Heavy-chain and light-chain mutations against a DUF1127 domain-containing protein

The binder covered a mostly helical face of its target, a DUF1127 domain-containing protein from Rhodobacterales. Greasy side chains there (Leu45, Leu48, Leu56, Leu58, Val66) sat among many acids (Glu44, Glu52, Asp55, Glu62, Glu69, Asp73) and a few bases (Arg51, Arg65). A short loop around target Gly57 also offered backbone groups for hydrogen bonding.

Target sequence: MAYYNDVAQRSDLVERILGTAARLFEAAAERRAQQRIYRTTLTELNALSNRELADLGLHRSELKRVAWESAQDVAA

The binder was an antibody Fv, numbered here sequentially along each chain. In the starting design, heavy-chain Leu52, Leu54 and Phe55 lay over Leu58, Val66 and their neighbors, while heavy-chain Ile104 and Leu105 met Leu56, Leu45 and Glu44. Heavy-chain Arg50 and Lys111 formed salt bridges with Asp55, and light-chain Lys31 formed one with Glu52. The side chain of heavy-chain Asn59 hydrogen-bonded to the target backbone at Ala54 and Gly57.

Starting design, heavy chain then light chain: VH: QVQLVQSGAEVKETGESLNISCKVSGNNVLQSLISWVRQMPGNGLEWMGRILLLFFGKNYRPSFQGHVTISADKSTSTAYLQWRSLKASDTAMYYCARSDLERILRNGGGKQLDIWGQGTMVTVSS VL: EIVMTQSPLTLPVTPGAPASISCRSSQSLLKSNGKNYLDWYLQKPGQSPQLLIYLASKRASGVPDRFSGSGSGTDFTLKISRVEAEDVGVYYCMQSLELFDFGQGTRLEIK

In silico complex, binder last:
């Protein structure tokens, strides 16, 4: 009886640790994906001429904010 | 699986204000450029302007600038077309349609209007 | 503003026959990246417009392969290899290089 209770308690603790580690891993993966989207979007926006940006209703001074918000939208 | 759902038909009088809406639903909807397109009775399609939902950057066809206002609400992913004072010549079907900013930014990507709303009929009586 | 001119404006076609619609732009739609920013739309009776062709020659998802687009620069063509009853409606070209401009439309009718 005590032996089976010890195994059950260790299993519960291990399961909680693994659950926490999984959540941390997912959060880190999400942040890494957002950073990739941000950098890719910003690179693509910076490659556009000022005229091409104006065609999209954008100004070069705001491209970092646009790229950041774009990365947040995809993650959300 | 983006969808555009427009507000219902409107019957108005000359001089009244009006605000019609286009709600964008689906994934990554804020990366949408939303265009407004007018179709007067028996006539073709006429592009009026567009807005980027993410940042509210917008462009107008010059003939519509000052007559209508295009705006958006990021929290509801909704674009708006507004008149301060309607004219009888504003009687038309109004469509919203979207272009995907992510696709536009890719090398060789197009700006095509790939998804259209169902249309909003606006009737303005004098 | 780029003026888009379609011809013919009305196109009566026998079922099963080919159809061809011309679109001409007042300026070249060919960008330095080698792409032509010309799209085609179909508005069936009582419906919203739907995308058929983008970048002059690429079919949109779900569009039958009897539809094809060709052309470059200022002259573009939409072809339907065998017209079916469901193809009736108004066809519009649209330039997408600098903002948007539609052609005046071509009404395809079954004789």
């Amino acid at each position: 009886m005590a032996y089976y209770n010890d195994v059950a308690q260790r299993s519960d603790l291990v399961e909680r640790i693994l659950g926490t580690a999984a959540r941390l891993f997912e959060a880190a993966a999400e942040r890494r994906a957002q950073q990739r989207i941000y950098r890719t979007t910003l690179t693509e926006l910076n490659a556009l001429s000022n005229r091409e940006l104006a065609d999209l209703g954008l100004h070069r001074s705001e491209l970092k904010r646009v790229a950041w918000e774009s990365a947040q939208d995809v993650a959300a | 699986q983006v969808q555009l759902v427009q507000s219902g038909a409107e019957v108005k009088e000359t001089g009244e204000s009006l605000n019609i809406s286009c709600k964008v639903s689906g994934n990554n909807v804020l990366q949408s450029l939303i265009s407004w397109v007018r179709q007067m009775p028996g006539n073709g399609l006429e592009w009026m302007g567009r807005i980027l939902l993410l940042f509210f950057g917008k462009n107008y066809r010059p003939s519509f600038q000052g007559h209508v206002t295009i705006s958006a609400d990021k929290s509801t992913s909704t674009a708006y077309l507004q008149w301060r004072s309607l004219k009888a010549s504003d009687t038309a079907m109004y469509y919203c349609a979207r272009s995907d900013l992510e696709r536009i930014l890719r090398n060789g990507g197009g700006k095509q209007l790939d998804i259209w709303g169902q249309g909003t009929m606006v009737t303005v009586s004098s | 503003e780029i003026v888009m001119t379609q011809s013919p404006l009305t196109l009566p076609v026998t079922p099963g026959a080919p159809a061809s619609i011309s679109c001409r732009s007042s300026q070249s739609l060919l960008k330095s990246n080698g792409k032509n920013y010309l799209d085609w739309y179909l508005q069936k009776p009582g419906q919203s417009p739907q995308l058929l062709i983008y970048l002059a020659s690429k079919r949109a998802s779900g569009v039958p392969d009897r539809f094809s687009g060709s052309g470059s620069g200022t002259d573009f063509t939409l072809k339907i290899s065998r017209v079916e009853a469901e193809d009736v409606g108004v066809y519009y070209c649209m330039q997408s290089l600098e903002l948007f401009d539609f052609g005046q439309g071509t009404r395809l009718e079954i004789k």

Nothing here was measured: the structures came from a prediction model, and each change in binding reflects how that model rated the variant's interface. Every round altered the template, meaning the best-ranked design up to that point.

1. Round 1 tested the mutation heavy-chain Asn59 to Phe. It ranked worse than the starting design, which remained the template. Asn59 had used its side chain to hydrogen-bond to the backbone of target Ala54 and Gly57. The model could not place the Phe variant with confidence, so its new contacts are unknown. A likely reason for the drop is that an aromatic ring cannot replace the hydrogen bonds of an amide.

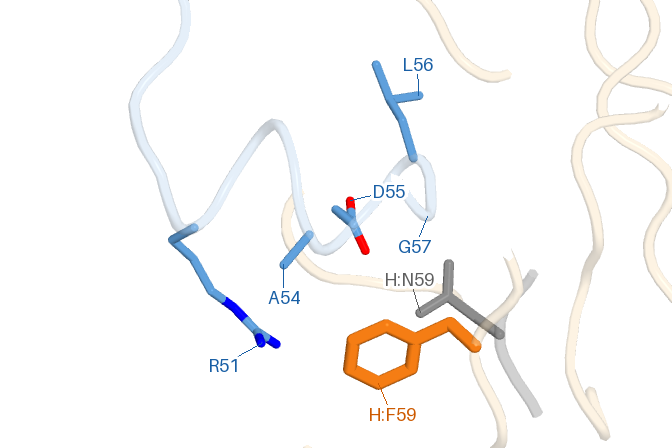
Heavy-chain Asn59 to Phe, with the old side chain in gray, the new one in orange, and target residues Arg51, Ala54, Asp55, Leu56 and Gly57 in blue. Dashes in these pictures mark polar contacts in a single prediction; the discussion ignores those that don't recur across predictions.

2. Round 2 turned to the other chain, with light-chain Lys31 to His. Computed binding went up, and this variant became the template. Lys31 had formed a salt bridge with target Glu52; His31 made no steady contact with the target at all. The binder settled into a shifted pose, in which the backbone of heavy-chain Lys58 gained a hydrogen bond to the backbone of Gly57. That gain may have contributed, but the contacts do not really explain why losing a salt bridge was tolerated.

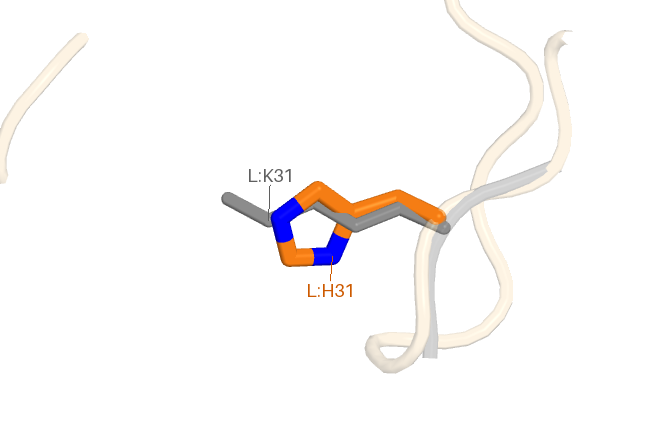
Light-chain Lys31 to His, with the old binder laid onto the new pose and no target residue close enough to be drawn.

3. Round 3 tested heavy-chain Ile104 to Asn. The variant ranked far worse, and the template stayed as it was. In the template, Ile104 only grazed target Asp55 and Leu56, so the size of the fall is more than its contacts would suggest. No reliable placement emerged for the Asn variant. One plausible inference is that a polar amide suits the neighborhood of Leu56 less well than a greasy side chain.

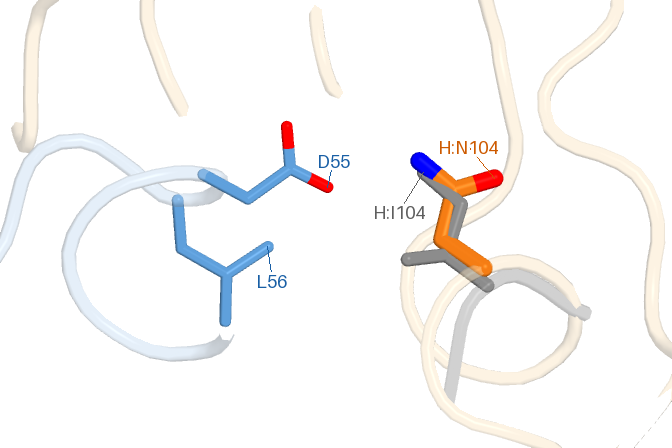
Heavy-chain Ile104 to Asn, with the variant laid onto the earlier design's pose, near target residues Asp55 and Leu56.

4. Round 4 returned to an earlier position with heavy-chain Asn59 to Val. This too was expected to hurt binding, and it was not carried forward. The hydrogen bonds from Asn59 to the backbone of Ala54 and Gly57 disappeared, leaving Val59 in only slight contact with Ala54, Asp55 and Gly57. Valine has no polar group in its side chain, which probably accounts for at least part of the loss.

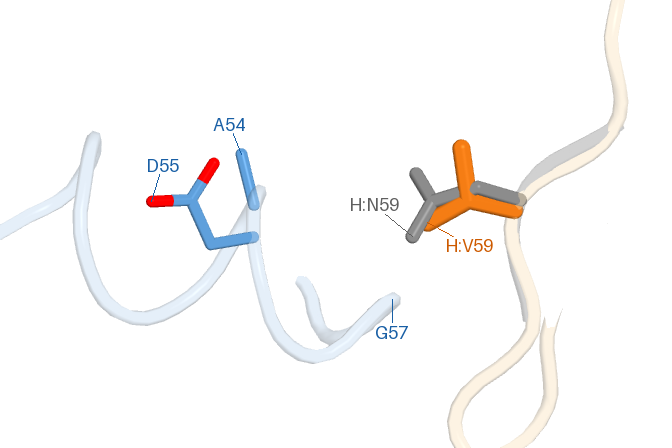
Heavy-chain Asn59 to Val, with the old binder laid onto the new pose, near target residues Ala54, Asp55 and Gly57.

5. Round 5 tested heavy-chain Ile104 to Lys. Computed binding went down sharply, and the template was kept. A positive charge close to Asp55 might have seemed attractive, yet the model reached no dependable pose in which to see such a pairing. As with Asn at this position, a greasy side chain had been exchanged for a polar one, and that shared feature is the simplest inferred cause.

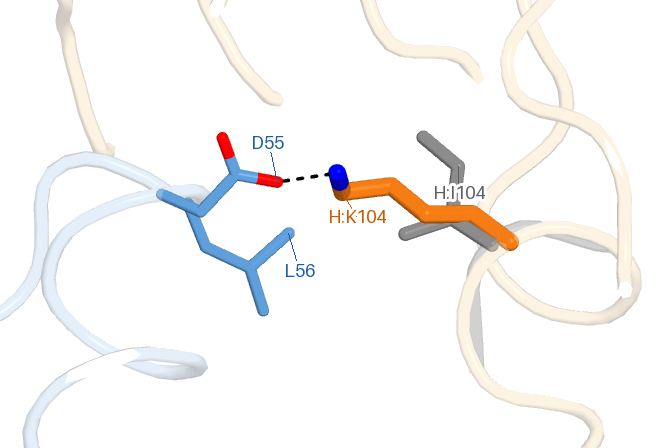
Heavy-chain Ile104 to Lys, near target residues Asp55 and Leu56.

6. Round 6 tested heavy-chain Lys58 to Gln. It ranked worse, so the template did not change. Lys58 had been bonded to target Gly57 through its backbone, not its side chain. In the variant the pose moved, that hydrogen bond was lost, and Gln58 made only light contact with Leu56 and Gly57. The damage may have come through the displaced backbone, though why this side chain should displace it is not clear from the contacts.

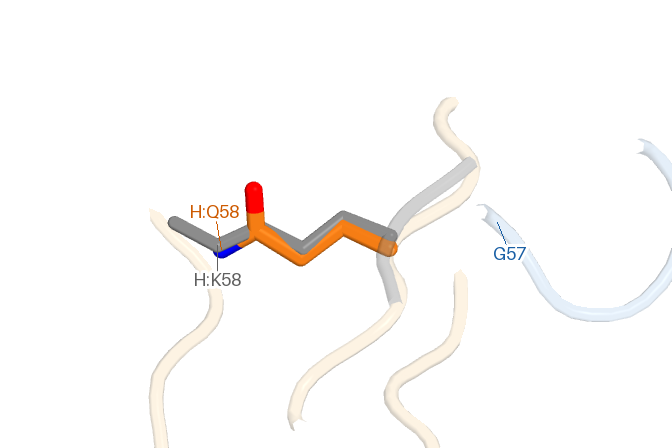
Heavy-chain Lys58 to Gln, near target residue Gly57.

7. Round 7 tested heavy-chain Leu105 to Glu. The result was a large predicted loss, and the mutation was dropped. Leu105 had rested against target Leu48, one greasy side chain against another. The Glu variant gave no trustworthy pose. Putting a negative charge where a hydrophobic contact had been is the probable cause, and the acids on this face of the target would be unlikely to welcome it.

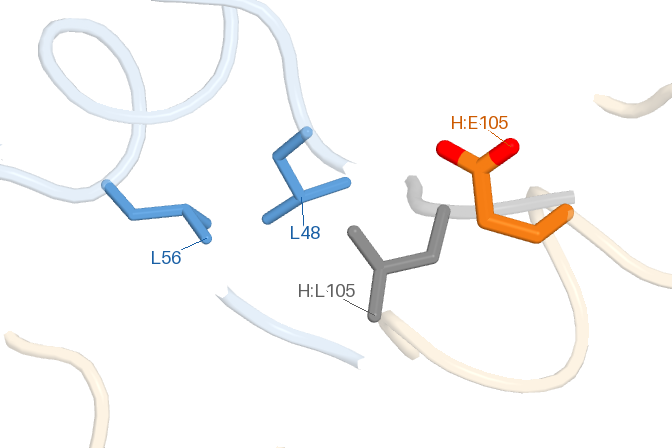
Heavy-chain Leu105 to Glu, near target residues Leu48 and Leu56.

8. Round 8 tested heavy-chain Gly57 to Asn. The variant ranked far worse and the template stood. Heavy-chain Gly57, not to be confused with the target's own Gly57, lay lightly against target Leu56, Gly57 and Leu58. The model was unsure how the Asn variant would sit. Since glycine has no side chain, there may simply have been too little room for a larger residue.

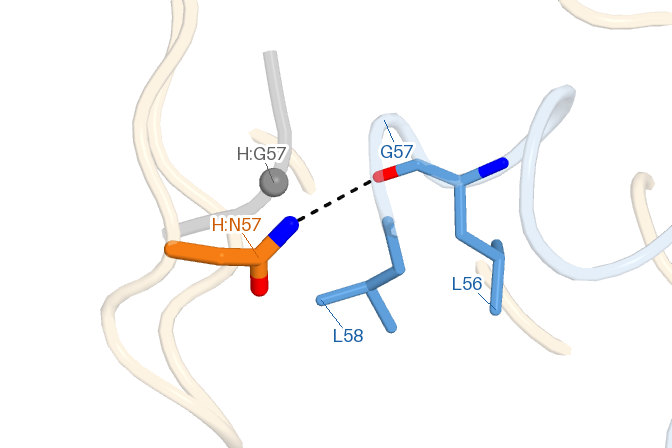
Heavy-chain Gly57 to Asn, near target residues Leu56, Gly57 and Leu58.

9. Round 9 tested heavy-chain Phe55 to Ile. Computed binding hardly moved, and the template was retained. Phe55 had lain over Thr41, Leu45, Leu58, Val66 and Ser70; after a shift in pose, Ile55 covered Leu58, Glu62, Arg65 and Val66. Elsewhere, heavy-chain Leu30 and Leu54 gained contacts with Asp73, Glu69 and Ser70, while heavy-chain Arg50 lost its salt bridge with Asp55. Swapping one greasy side chain for another probably left gains and losses roughly in balance.

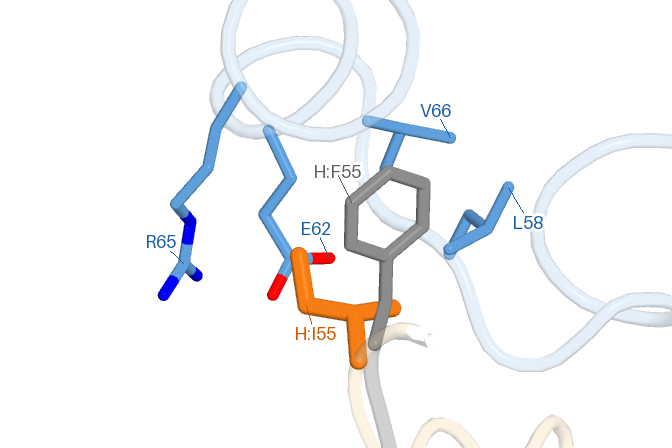
Heavy-chain Phe55 to Ile, with the old binder laid onto the new pose, near target residues Leu58, Glu62, Arg65 and Val66.

10. Round 10 tested heavy-chain Asn59 to Gly. It ranked far worse, and the template remained in place. Glycine removed the whole side chain, and with it the means of hydrogen-bonding to the backbone of Ala54 and Gly57 as Asn59 had done. The model offered no confident arrangement for the variant. The lost amide is again the likeliest explanation.

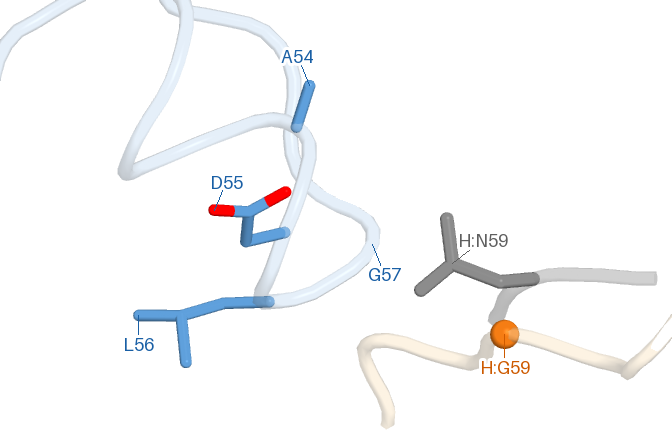
Heavy-chain Asn59 to Gly, near target residues Ala54, Asp55, Leu56 and Gly57.

11. Round 11 tested heavy-chain Gly57 to Leu. The mutation was expected to hurt and was set aside. Leu57 did find greasy partners, target Leu58 and Val66, where glycine had only brushed the surface. But the pose shifted, and heavy-chain Arg50 gave up its salt bridge with Asp55 for a hydrogen bond to the backbone of Leu56. The added bulk may have bought its new contacts at the expense of that charged pairing.

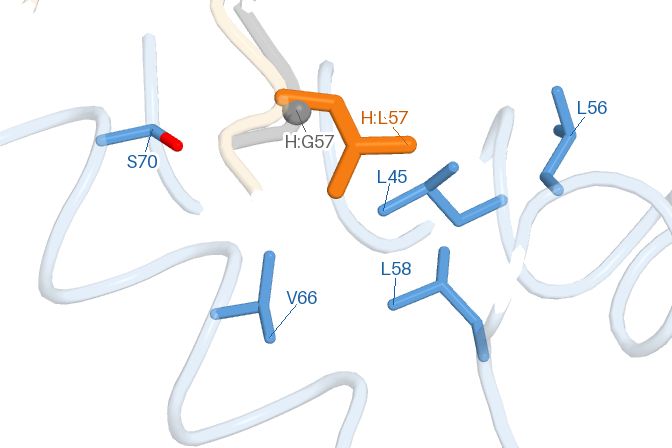
Heavy-chain Gly57 to Leu, with the old binder laid onto the new pose, near target residues Leu45, Leu56, Leu58, Val66 and Ser70.

12. Round 12 tested heavy-chain Asn59 to His. Computed binding fell heavily, leaving the template as before. Histidine can form hydrogen bonds, so polarity alone was evidently not enough here. The variant had no firm pose to inspect. Its ring differs from the amide of Asn in size and shape, and may not reach the backbone of Ala54 and Gly57 in the same way.

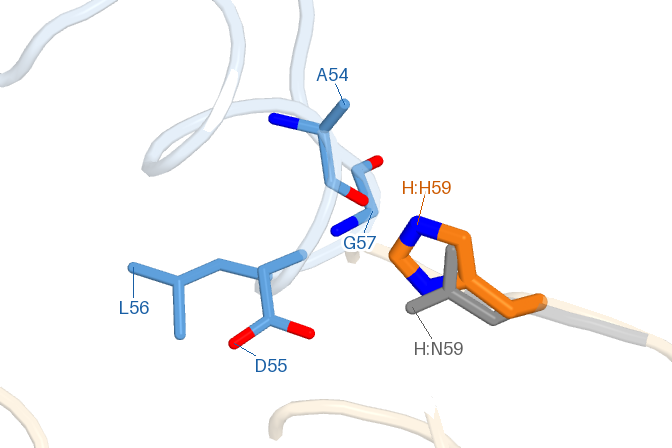
Heavy-chain Asn59 to His, with the variant laid onto the earlier design's pose, near target residues Ala54, Asp55, Leu56 and Gly57.

13. Round 13 tested heavy-chain Val29 to Thr. The ranking was about the same, and the template was kept. Neither Val29 nor Thr29 held any steady contact with the target. Heavy-chain Leu33 gained a contact with Leu56, with no visible benefit to the prediction. The small effect fits a side chain that lay away from the target.

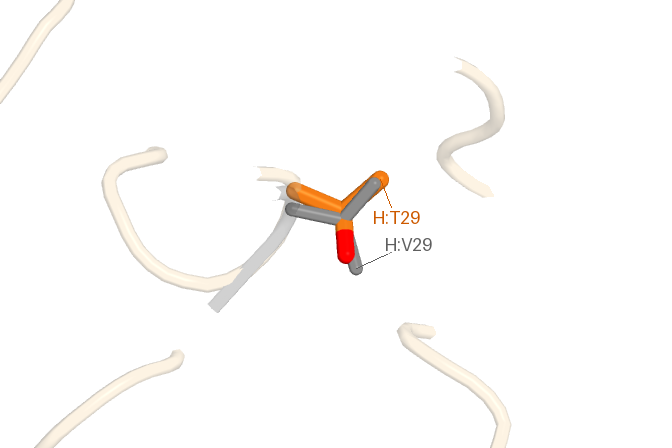
Heavy-chain Val29 to Thr, with no target residue close enough to be drawn.

14. Round 14 tested light-chain Leu99 to Tyr. This ranked worse and was not adopted. Leu99 had touched target Asp55 only lightly, and Tyr99 touched Ala54 just as lightly. Across the interface, heavy-chain Asn59 lost its hydrogen bond to the backbone of Gly57. The larger aromatic side chain may have disturbed that fit, although the link is uncertain.

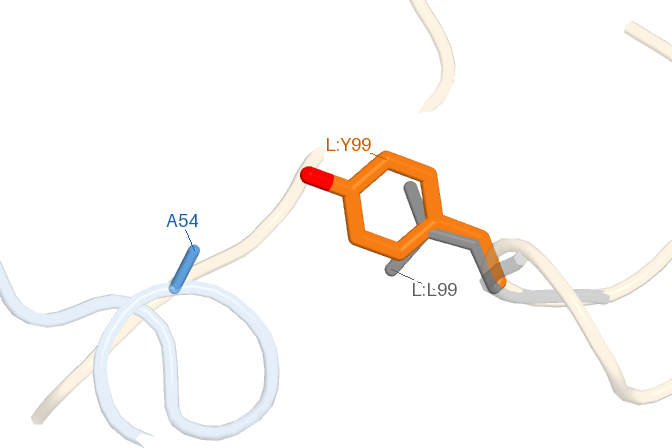
Light-chain Leu99 to Tyr, with the old binder laid onto the new pose, near target residue Ala54.

15. Round 15 tested heavy-chain Phe55 to Asn. Computed binding went up, and the variant became the new template. The broad greasy contact of Phe55 gave way to hydrogen bonds from the Asn55 side chain, to the backbone of Gly57 and to Glu62. The pose shifted as well: heavy-chain Gln31 gained a hydrogen bond to Ser70, while heavy-chain Arg50 lost its salt bridge with Asp55. A small polar side chain probably suited this mixed spot, with its acid and exposed backbone, better than the ring.

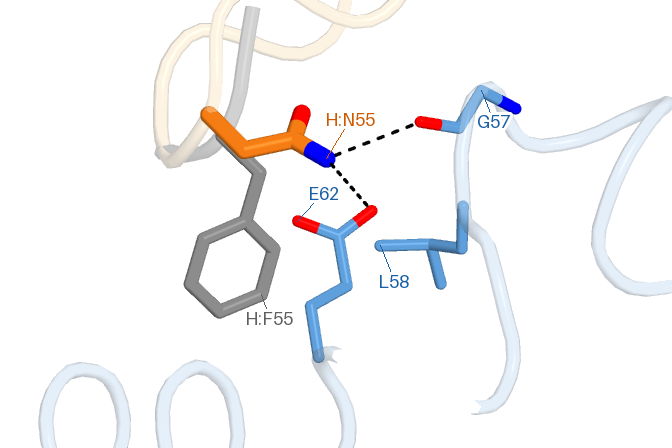
Heavy-chain Phe55 to Asn, with the old binder laid onto the new pose, near target residues Gly57, Leu58 and Glu62.

16. Round 16 tested heavy-chain Leu52 to Ala. The variant ranked far worse, and the template was left alone. Leu52 had pressed against target Leu58; Ala52 made only faint contact with Leu56, and heavy-chain Leu33 also lost its contact with Leu56. Alanine is greasy but short, so the loss most likely reflects missing bulk.

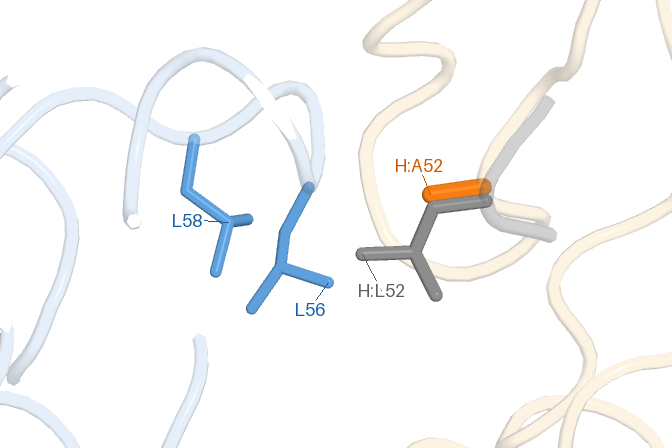
Heavy-chain Leu52 to Ala, near target residues Leu56 and Leu58.

17. Round 17 tested heavy-chain Leu54 to Ile. It ranked better and replaced the template. Ile54 kept the same partners as Leu54: Val66, Glu69 and Ser70. The differences lay elsewhere, with heavy-chain Arg50 and Lys111 both forming salt bridges with Asp55, while heavy-chain Gln31 lost its hydrogen bond to Ser70. The restored charge pairs may explain the gain, but how so small a change in shape produced them is not evident.

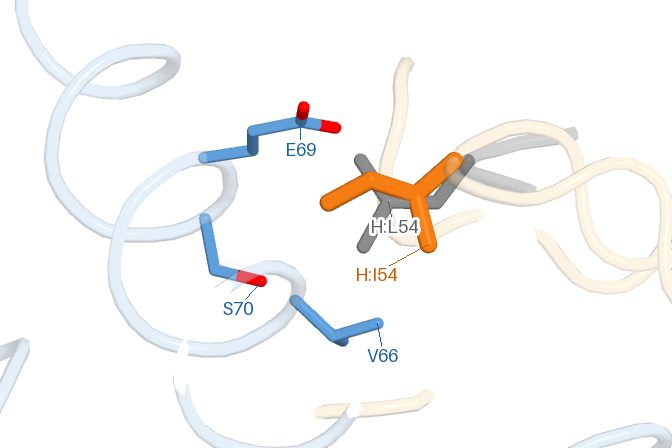
Heavy-chain Leu54 to Ile, near target residues Val66, Glu69 and Ser70.

The best design overall was the one from round 17, carrying light-chain His31, heavy-chain Asn55 and heavy-chain Ile54. It ranked far better than the starting design, and the model had moderate confidence in its interface.

Final design, heavy chain then light chain: VH: QVQLVQSGAEVKETGESLNISCKVSGNNVLQSLISWVRQMPGNGLEWMGRILLINFGKNYRPSFQGHVTISADKSTSTAYLQWRSLKASDTAMYYCARSDLERILRNGGGKQLDIWGQGTMVTVSS VL: EIVMTQSPLTLPVTPGAPASISCRSSQSLLHSNGKNYLDWYLQKPGQSPQLLIYLASKRASGVPDRFSGSGSGTDFTLKISRVEAEDVGVYYCMQSLELFDFGQGTRLEIK

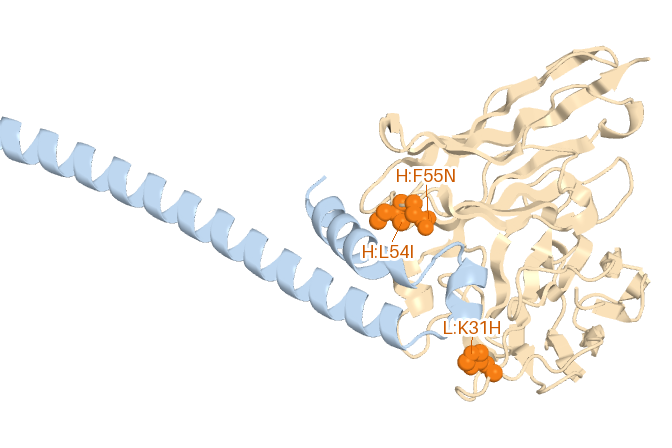
The whole final complex, with the target in pale blue, the binder in pale orange, and the side chains that differ from the start (light-chain His31, heavy-chain Ile54 and Asn55) as orange spheres.

What this target wants from a binder, as far as the predictions go, is a greasy core with precise polar contacts around it. They favor a full-sized hydrophobic side chain at heavy-chain 52, over Leu58, and hydrophobic residues at heavy-chain 104 and 105, near Leu56 and Leu48; polar or charged replacements at 104 and 105 were costly. They favor Asn at heavy-chain 59, where Phe, Val, Gly and His all fell short, and Gly at heavy-chain 57, where both larger residues did. At heavy-chain 55, Asn was preferred to Phe or Ile, probably for its hydrogen bonds to Glu62 and the loop backbone. At heavy-chain 54, Ile was preferred to Leu, for reasons the contacts leave open.

Heavy-chain Arg50 and Lys111 pair with Asp55, and heavy-chain Lys74 with Glu69. These basic residues suit an acidic surface, but none was mutated, so their importance is inferred. On the light chain, His was favored over Lys at position 31, and in the final model it hydrogen-bonds to Glu52; Leu was favored over Tyr at 99. The main things to avoid are negative charge in the greasy core, bulk at heavy-chain 57, and any exchange of the Asn at heavy-chain 59.